# Design review: a minibinder against a DUF3291 domain-containing protein

The target was a DUF3291 domain-containing protein from Alphaproteobacteria: MTDYLVTYDFKDGASKQWEEFVDCAEAEGLLYVFHGTSKLFRLTNTTLWGVFSDIDAATAAFDKALSVAEKAVGRKIVLEKRFIAAIPTWSIRSDKNKAPESRWTKSTKFETCRAHQKNDPFFAY

The starting design was a 64-residue minibinder: NRGKEMEEKIRELPEAIRILINRFARWVRRTGREGELSKEAYRAEYEDMLEAIRFQIEDVEAAQ

Backbone model:
Amino acid sequence: MTDYLVTYDFKDGASKQWEEFVDCAEAEGLLYVFHGTSKLFRLTNTTLWGVFSDIDAATAAFDKALSVAEKAVGRKIVLEKRFIAAIPTWSIRSDKNKAPESRWTKSTKFETCRAHQKNDPFFAY
Amino acid sequence: NRGKEMEEKIRELPEAIRILINRFARWVRRTGREGELSKEAYRAEYEDMLEAIRFQIEDVEAAQ
Repeated sequence: MTDYLVTYDFKDGASKQWEEFVDCAEAEGLLYVFHGTSKLFRLTNTTLWGVFSDIDAATAAFDKALSVAEKAVGRKIVLEKRFIAAIPTWSIRSDKNKAPESRWTKSTKFETCRAHQKNDPFFAY
Repeated sequence: NRGKEMEEKIRELPEAIRILINRFARWVRRTGREGELSKEAYRAEYEDMLEAIRFQIEDVEAAQ
């Protein structure tokens, strides 16, 4: 298991496709809230991360999220760009950063990020 | 500055609540379309949304 980063662009389409996609991506283990050393950081829009066994698993999660999001939106979401890479190291800056809330701190960094992404509008898309 | 922090939290509260409600609404529609919406799943997700809203209100109150 290792961390992967995904960045992507969609062609303009249904206005709700962006929020719908990130909701579907969260269900597949791709998040836009990232855990730095001691704080949580909101990633740039169109950038997600997750924990996967290999790059094929990360790619499959993205593909499933896209497929489910298209069904939810009721029309095709045209993928223009995608980049997926393992991230063994990182440097992060975001104007939207804060310490984890104790009520949403979980046993892993990933689950802590997931809970904050779901429940804390500070990070909202 | 506590006064400015509180004012900003109060101003942001309606939008924060709207975000949480809209996220729940999107989840219900998507989960129902997928055929995976159960009474238990609905209740769990609804309670999570209510707790997140409660926290937003408590956060404003703590800043006073």

The site on the target included an acidic helical stretch (Glu19, Glu20, Asp23), a helical patch formed by Val68, Lys71 and Ala72, a loop bearing Glu101, Arg103 and Trp104, and a C-terminal segment from Gln117 to Ala124. The binder's first helix ran from that segment to the acidic stretch, and its second helix lay along the segment and the loop.

All structures and binding effects here were computed, and none of the binders was made or measured. Each candidate was built from and compared with the reference, meaning the best design up to that point. Mutations always refer to the binder.

## The Pro121 segment and the acidic stretch

The first candidate, Q56S in the second helix, was predicted to bind far more weakly than the starting design. Binder Gln56 had rested against target Pro121, and with serine the binder could not be placed reliably. Serine may have been too short to fill that space.

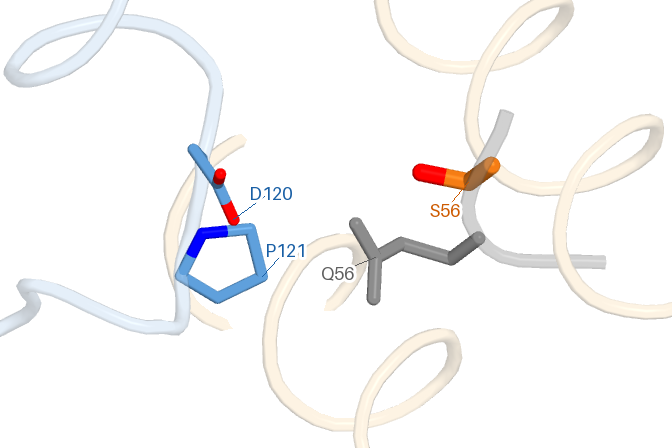
Q56S laid onto the reference pose near target Asp120 and Pro121, with the old side chain in gray, the new one in orange and target residues in blue. Each close-up shows one of several predicted models, with close polar atoms joined by dashes; the text goes by what most predictions agree on, which may be fewer bonds.

Q56Y also underperformed badly in silico. The large aromatic ring gave no dependable binding geometry, which suggested that bulk alone could not replace a flexible polar side chain beside target Pro121.

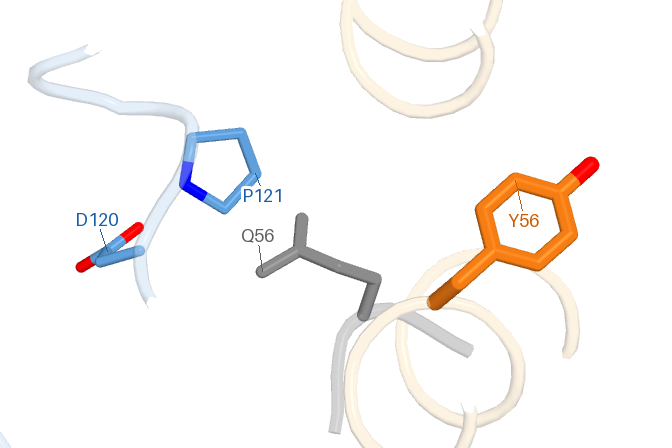
Q56Y laid onto the reference pose, with target Asp120 and Pro121.

With R23H/Q56F, predicted binding was sharply reduced. Binder Arg23, in the first helix, had formed a salt bridge with target Glu26 and leaned on target Lys118. Histidine is shorter and mostly neutral, while phenylalanine again put a ring at position 56. The modelled complex was too uncertain to show what either did.

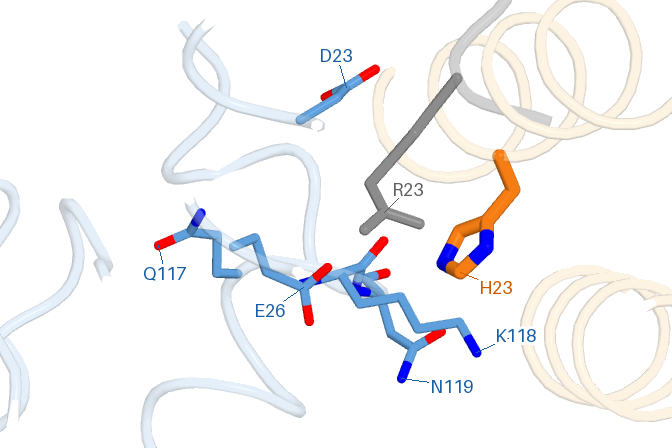
R23H laid onto the reference pose among target Asp23, Glu26, Gln117, Lys118 and Asn119.

R26H, one turn further along the first helix, was expected to be a weaker binder. Binder Arg26 had paired with target Glu19 and Asp23, whereas histidine offered only a hydrogen bond to target Glu20. Binder Arg33 picked up a salt bridge to that same glutamate, but binder Arg23 lost its link to target Glu26. The acidic stretch appeared to prefer a long, positively charged side chain.

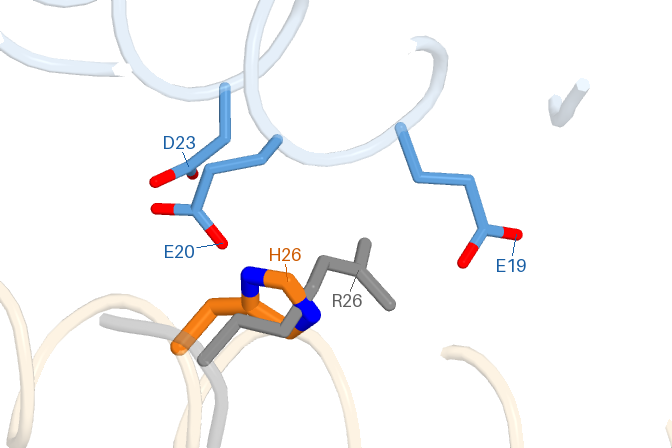
R26H beside target Glu19, Glu20 and Asp23.

The pair R26H/A52L was expected to hurt severely, more than R26H alone, and no reliable complex emerged. Binder Ala52, in the second helix, had sat against target Asn119, so leucine may have crowded a close approach, although it was never tried by itself.

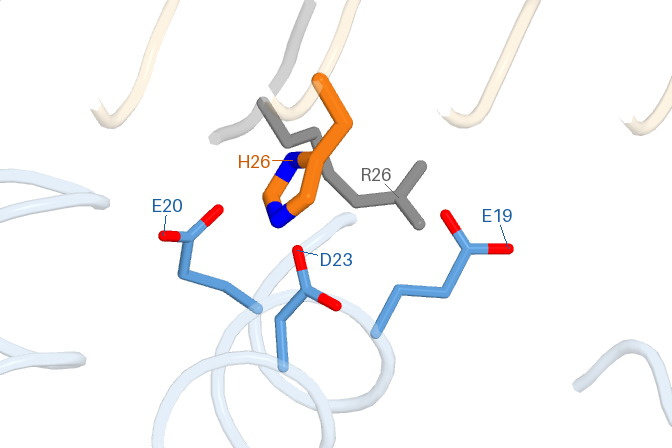
R26H from the R26H/A52L candidate, with target Glu19, Glu20 and Asp23.

## The Trp104 loop and the length of the first helix

F55P/Q56L was predicted to bind much more weakly. Binder Phe55 had lain against target Glu101, Arg103 and Trp104, and the candidate had no trustworthy placement. Proline probably disturbed the second helix, since it cannot donate a backbone hydrogen bond, but losing the polar group at position 56 could also have mattered.

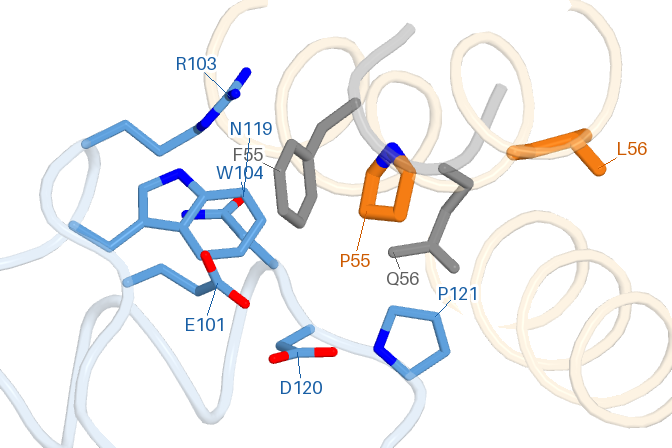
F55P/Q56L laid onto the reference pose near target Glu101, Arg103, Trp104 and Pro121.

E34P, in the first helix, left predicted binding essentially unchanged and was not kept. Binder Glu34 had only grazed target Val68, and proline made no lasting contact. Binder Arg30 gained interactions with target Glu20 and Ala72, while binder Asp48 fitted less closely against target Lys118. The original glutamate seemed to contribute little.

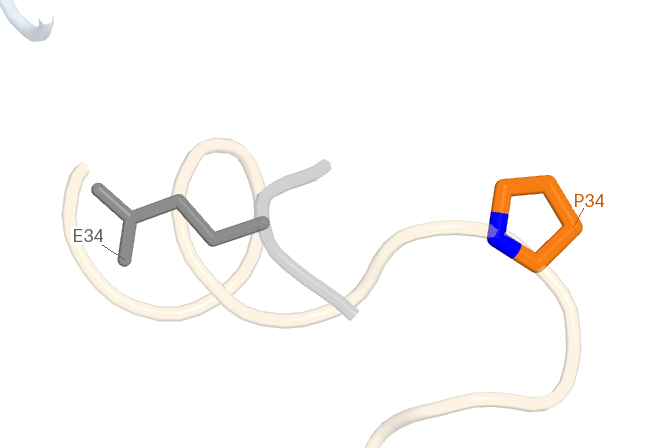
E34P, with the reference binder laid onto the candidate's pose and no target residue near enough to be drawn.

F55E underperformed the reference in silico. The glutamate stayed against target Arg103 and Trp104 and hydrogen-bonded to the tryptophan, but no longer reached target Glu101. The salt bridge to target Arg103 passed from binder Glu58 to binder Asp59. The new hydrogen bond probably did not repay the cost of replacing a nonpolar surface with a charge.

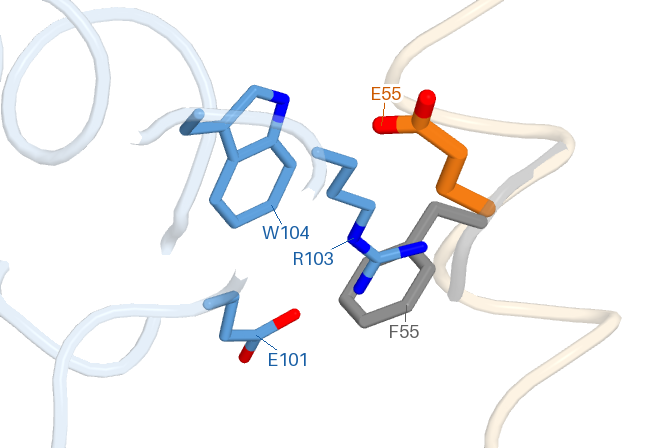
F55E against target Glu101, Arg103 and Trp104.

The L20W/R33M candidate was expected to be a far weaker binder. In the first helix, Leu20 had nestled against target Asn119 and Pro121, while binder Arg33 only brushed target Lys71 and Ala72. An oversized tryptophan was a plausible cause, but the binder could not be positioned with confidence and the mutations were not separated.

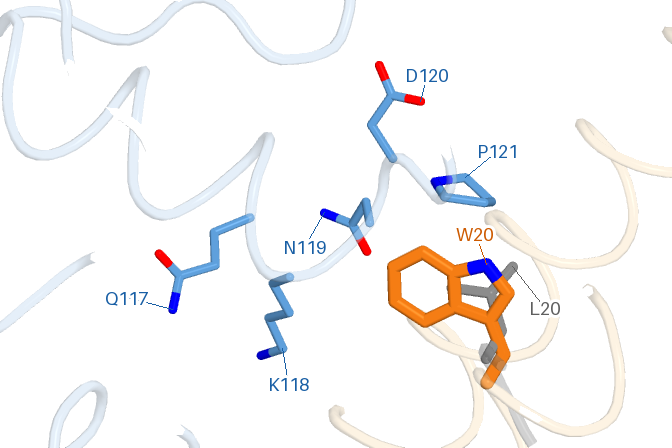
L20W beside the target segment from Gln117 to Pro121.

R30I reduced predicted binding drastically. Binder Arg30 had contacted target Cys24 and Val68, yet isoleucine gave no credible complex despite those nonpolar partners. The position may have needed arginine's reach, or its charge near the acidic stretch.

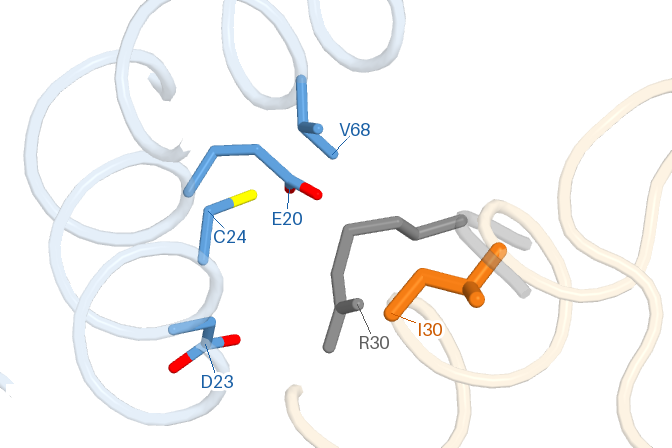
R30I laid onto the reference pose, with target Glu20, Asp23, Cys24 and Val68.

F55Q was predicted to bind more weakly. Like glutamate, glutamine kept contact with target Arg103 and Trp104 and hydrogen-bonded to the latter. Binder Arg23 also shifted from target Glu26 and Lys118 to the backbone of target Gln117. Because glutamine is neutral, polarity at position 55 looked a likelier problem than negative charge alone.

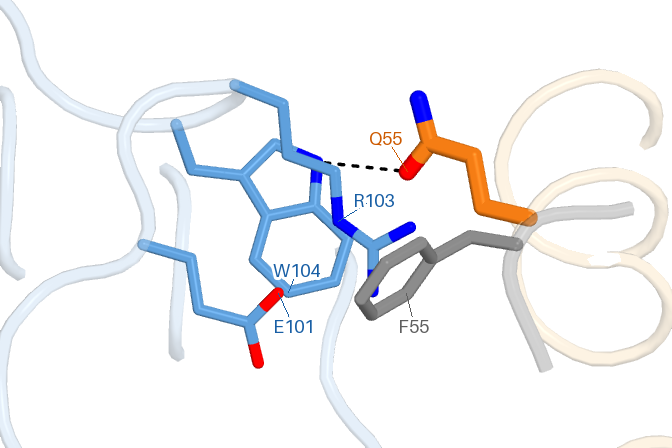
F55Q against target Glu101, Arg103 and Trp104.

Together, R30K/F55Y were expected to hurt. The lysine only skimmed target Glu20 and Cys24, giving up arginine's contact with target Val68. The tyrosine stayed on target Arg103 and Trp104 but lost target Glu101. Both swaps were chemically conservative, yet each loosened a contact, and either could have been responsible.

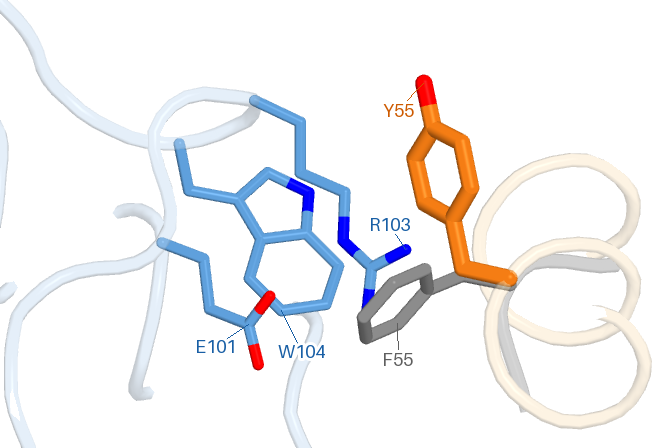
F55Y with target Glu101, Arg103 and Trp104.

With E58L, predicted binding was about the same, so the starting design remained the reference. Binder Glu58, late in the second helix, had formed a salt bridge with target Arg103, and leucine found no steady partner. That bridge appeared dispensable, as ion pairs exposed to water often are.

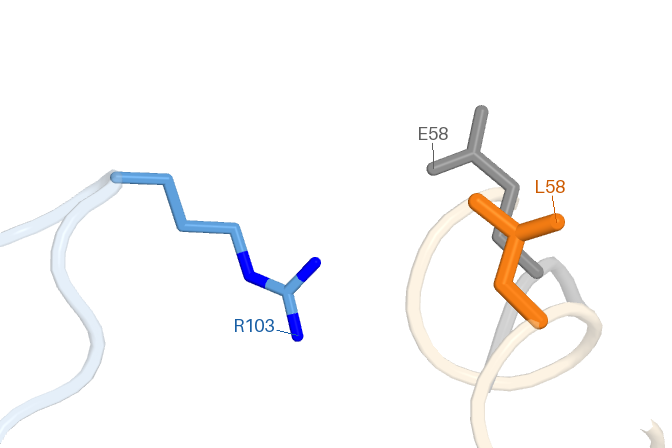
E58L near target Arg103.

## The Val68 and Lys71 patch

E34L outperformed the starting design in silico and became the reference. Where glutamate had hardly reached target Val68, leucine settled against both Val68 and Lys71 of the target. It probably supplied a nonpolar partner for the valine and for the lysine's hydrocarbon stem, which proline had not done.

Nearby, binder Arg30 moved from target Val68 to Ala72 and formed a salt bridge with target Glu20, while binder Arg33 hydrogen-bonded to the backbone of target Ala72. The same Arg30 gains had appeared with E34P without benefit, so they were unlikely to be the whole explanation. In the second helix, Phe55 lost target Glu101 and binder Glu58 lost target Arg103.

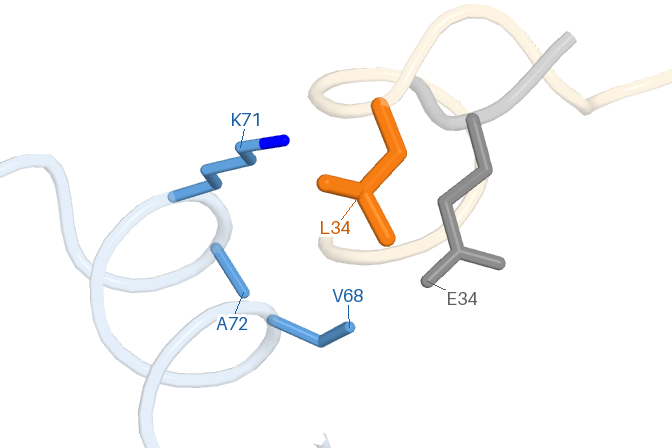
E34L beside target Val68, Lys71 and Ala72.

## The surface spanning Trp104 and Pro121

F55A/Q56R was predicted to bind more tightly, and both mutations joined E34L in the reference. Binder Arg56 preserved the contact with target Pro121 and added salt bridges to target Glu101 and Asp120, despite lying near the positive charge of target Lys98. Binder Ala55 still touched target Arg103 and Trp104, binder Ala52 now reached that tryptophan too, and binder Glu58 replaced Asp59 as the partner of target Arg103.

Arginine's length and charge plausibly suited the acidic residues here, while alanine may have made room without putting a polar group at position 55. Neither mutation was tried alone, so the gain belonged to the pair.

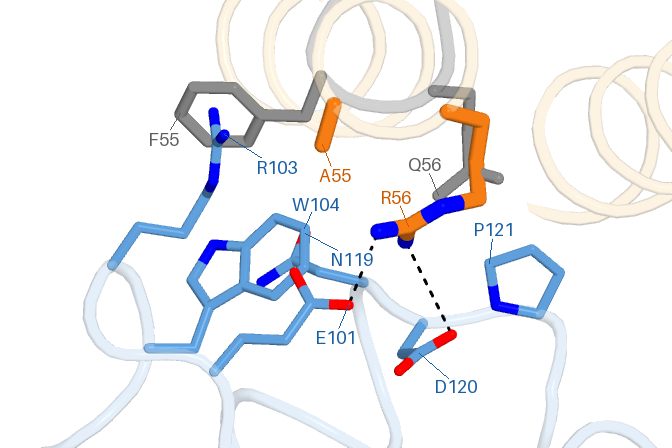
F55A/Q56R among target Glu101, Arg103, Trp104, Asp120 and Pro121.

For A16R/A52I, predicted binding was reduced. In the first helix, Arg16 kept alanine's contact with target Pro121 and added target Phe122, but brought a positive charge close to target Lys96. Binder Ile52 traded target Trp104 for Lys118 while staying on target Asn119. Binder Ile19, Leu20 and Arg26 lost interactions with target Pro121, Asn119 and Glu19, respectively. Charge repulsion, added bulk or both may have unseated the first helix.

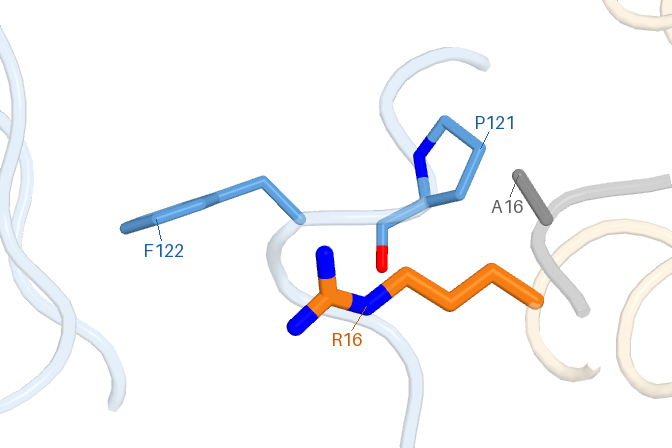
A16R beside target Pro121 and Phe122.

A25E/R56N underperformed the reference by a wide margin in silico. Binder position 25, in the first helix, had no stable target contact before or after. Binder Asn56 still met target Pro121, but the salt bridges to target Glu101 and Asp120 were gone, as was the contact between binder Ala52 and target Trp104. This was consistent with an important role for Arg56, though an indirect effect of A25E could not be excluded.

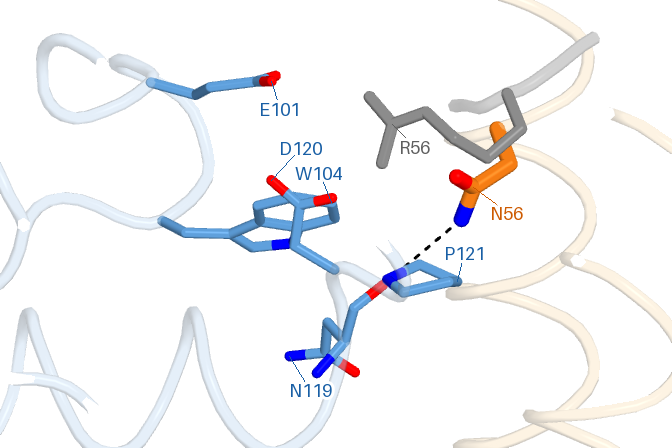
R56N with target Glu101, Trp104, Asn119, Asp120 and Pro121.

M6L/E51Y was expected to be a stronger binder and was carried forward. Binder Glu51, in the second helix, had made only glancing contact with target Arg103 and Trp104, whereas tyrosine lay against both. An aromatic ring suits the flat faces of arginine and tryptophan, making this the likelier source of the gain. Binder position 6 had no steady target contact as either methionine or leucine, so the contacts could not explain any contribution from M6L.

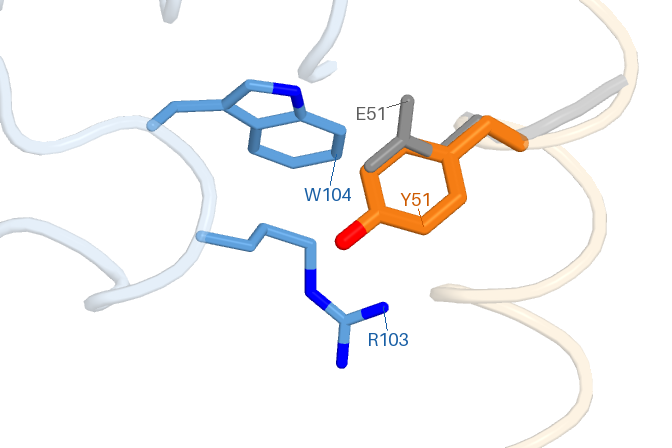
E51Y against target Arg103 and Trp104.

## The whole interface

The best design overall carried M6L/E34L/E51Y/F55A/Q56R. It was predicted to bind far more tightly than the starting design, and its interface was modelled with confidence.

Its sequence was: NRGKELEEKIRELPEAIRILINRFARWVRRTGRLGELSKEAYRAEYEDMLYAIRARIEDVEAAQ

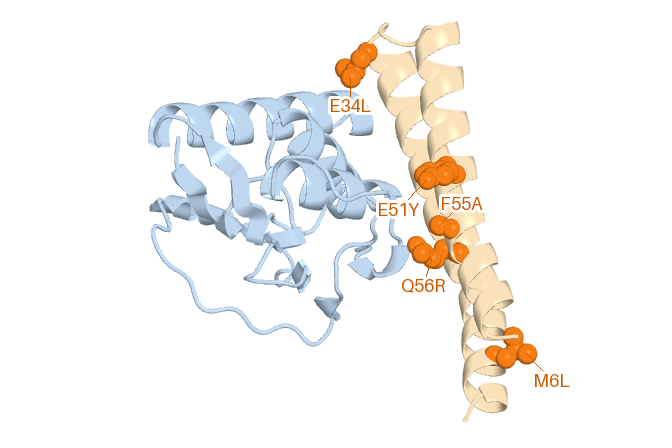
The final complex, with the target in pale blue, the binder in pale orange and the side chains that differ from the start as orange spheres.

On the binder's first helix, the predictions favored arginines at positions 26 and 30 facing target Glu19, Glu20 and Asp23, and a nonpolar leucine at 34 against target Val68 and Lys71. Binder Ala16, Ile19 and Leu20 provided a nonpolar surface for target Pro121, while binder Arg23 and Arg33 hydrogen-bonded to the target backbone.

On the second helix, they favored an aromatic residue at 51 and alanines at 52 and 55 around target Trp104, together with an arginine at 56 reaching target Glu101 and Asp120. Those preferences came from paired mutations. Binder Glu45 and Asp48 formed salt bridges with target Lys118 but were never varied, and binder Glu58 appeared optional in the starting design.

The predictions argued against shortening the arginines at binder positions 26 and 30, placing glutamate or glutamine at 55, or using short or aromatic residues at 56. With less certainty, because other mutations accompanied them, they also disfavored histidine at 23, proline at 55 and larger side chains at 16, 20 and 52.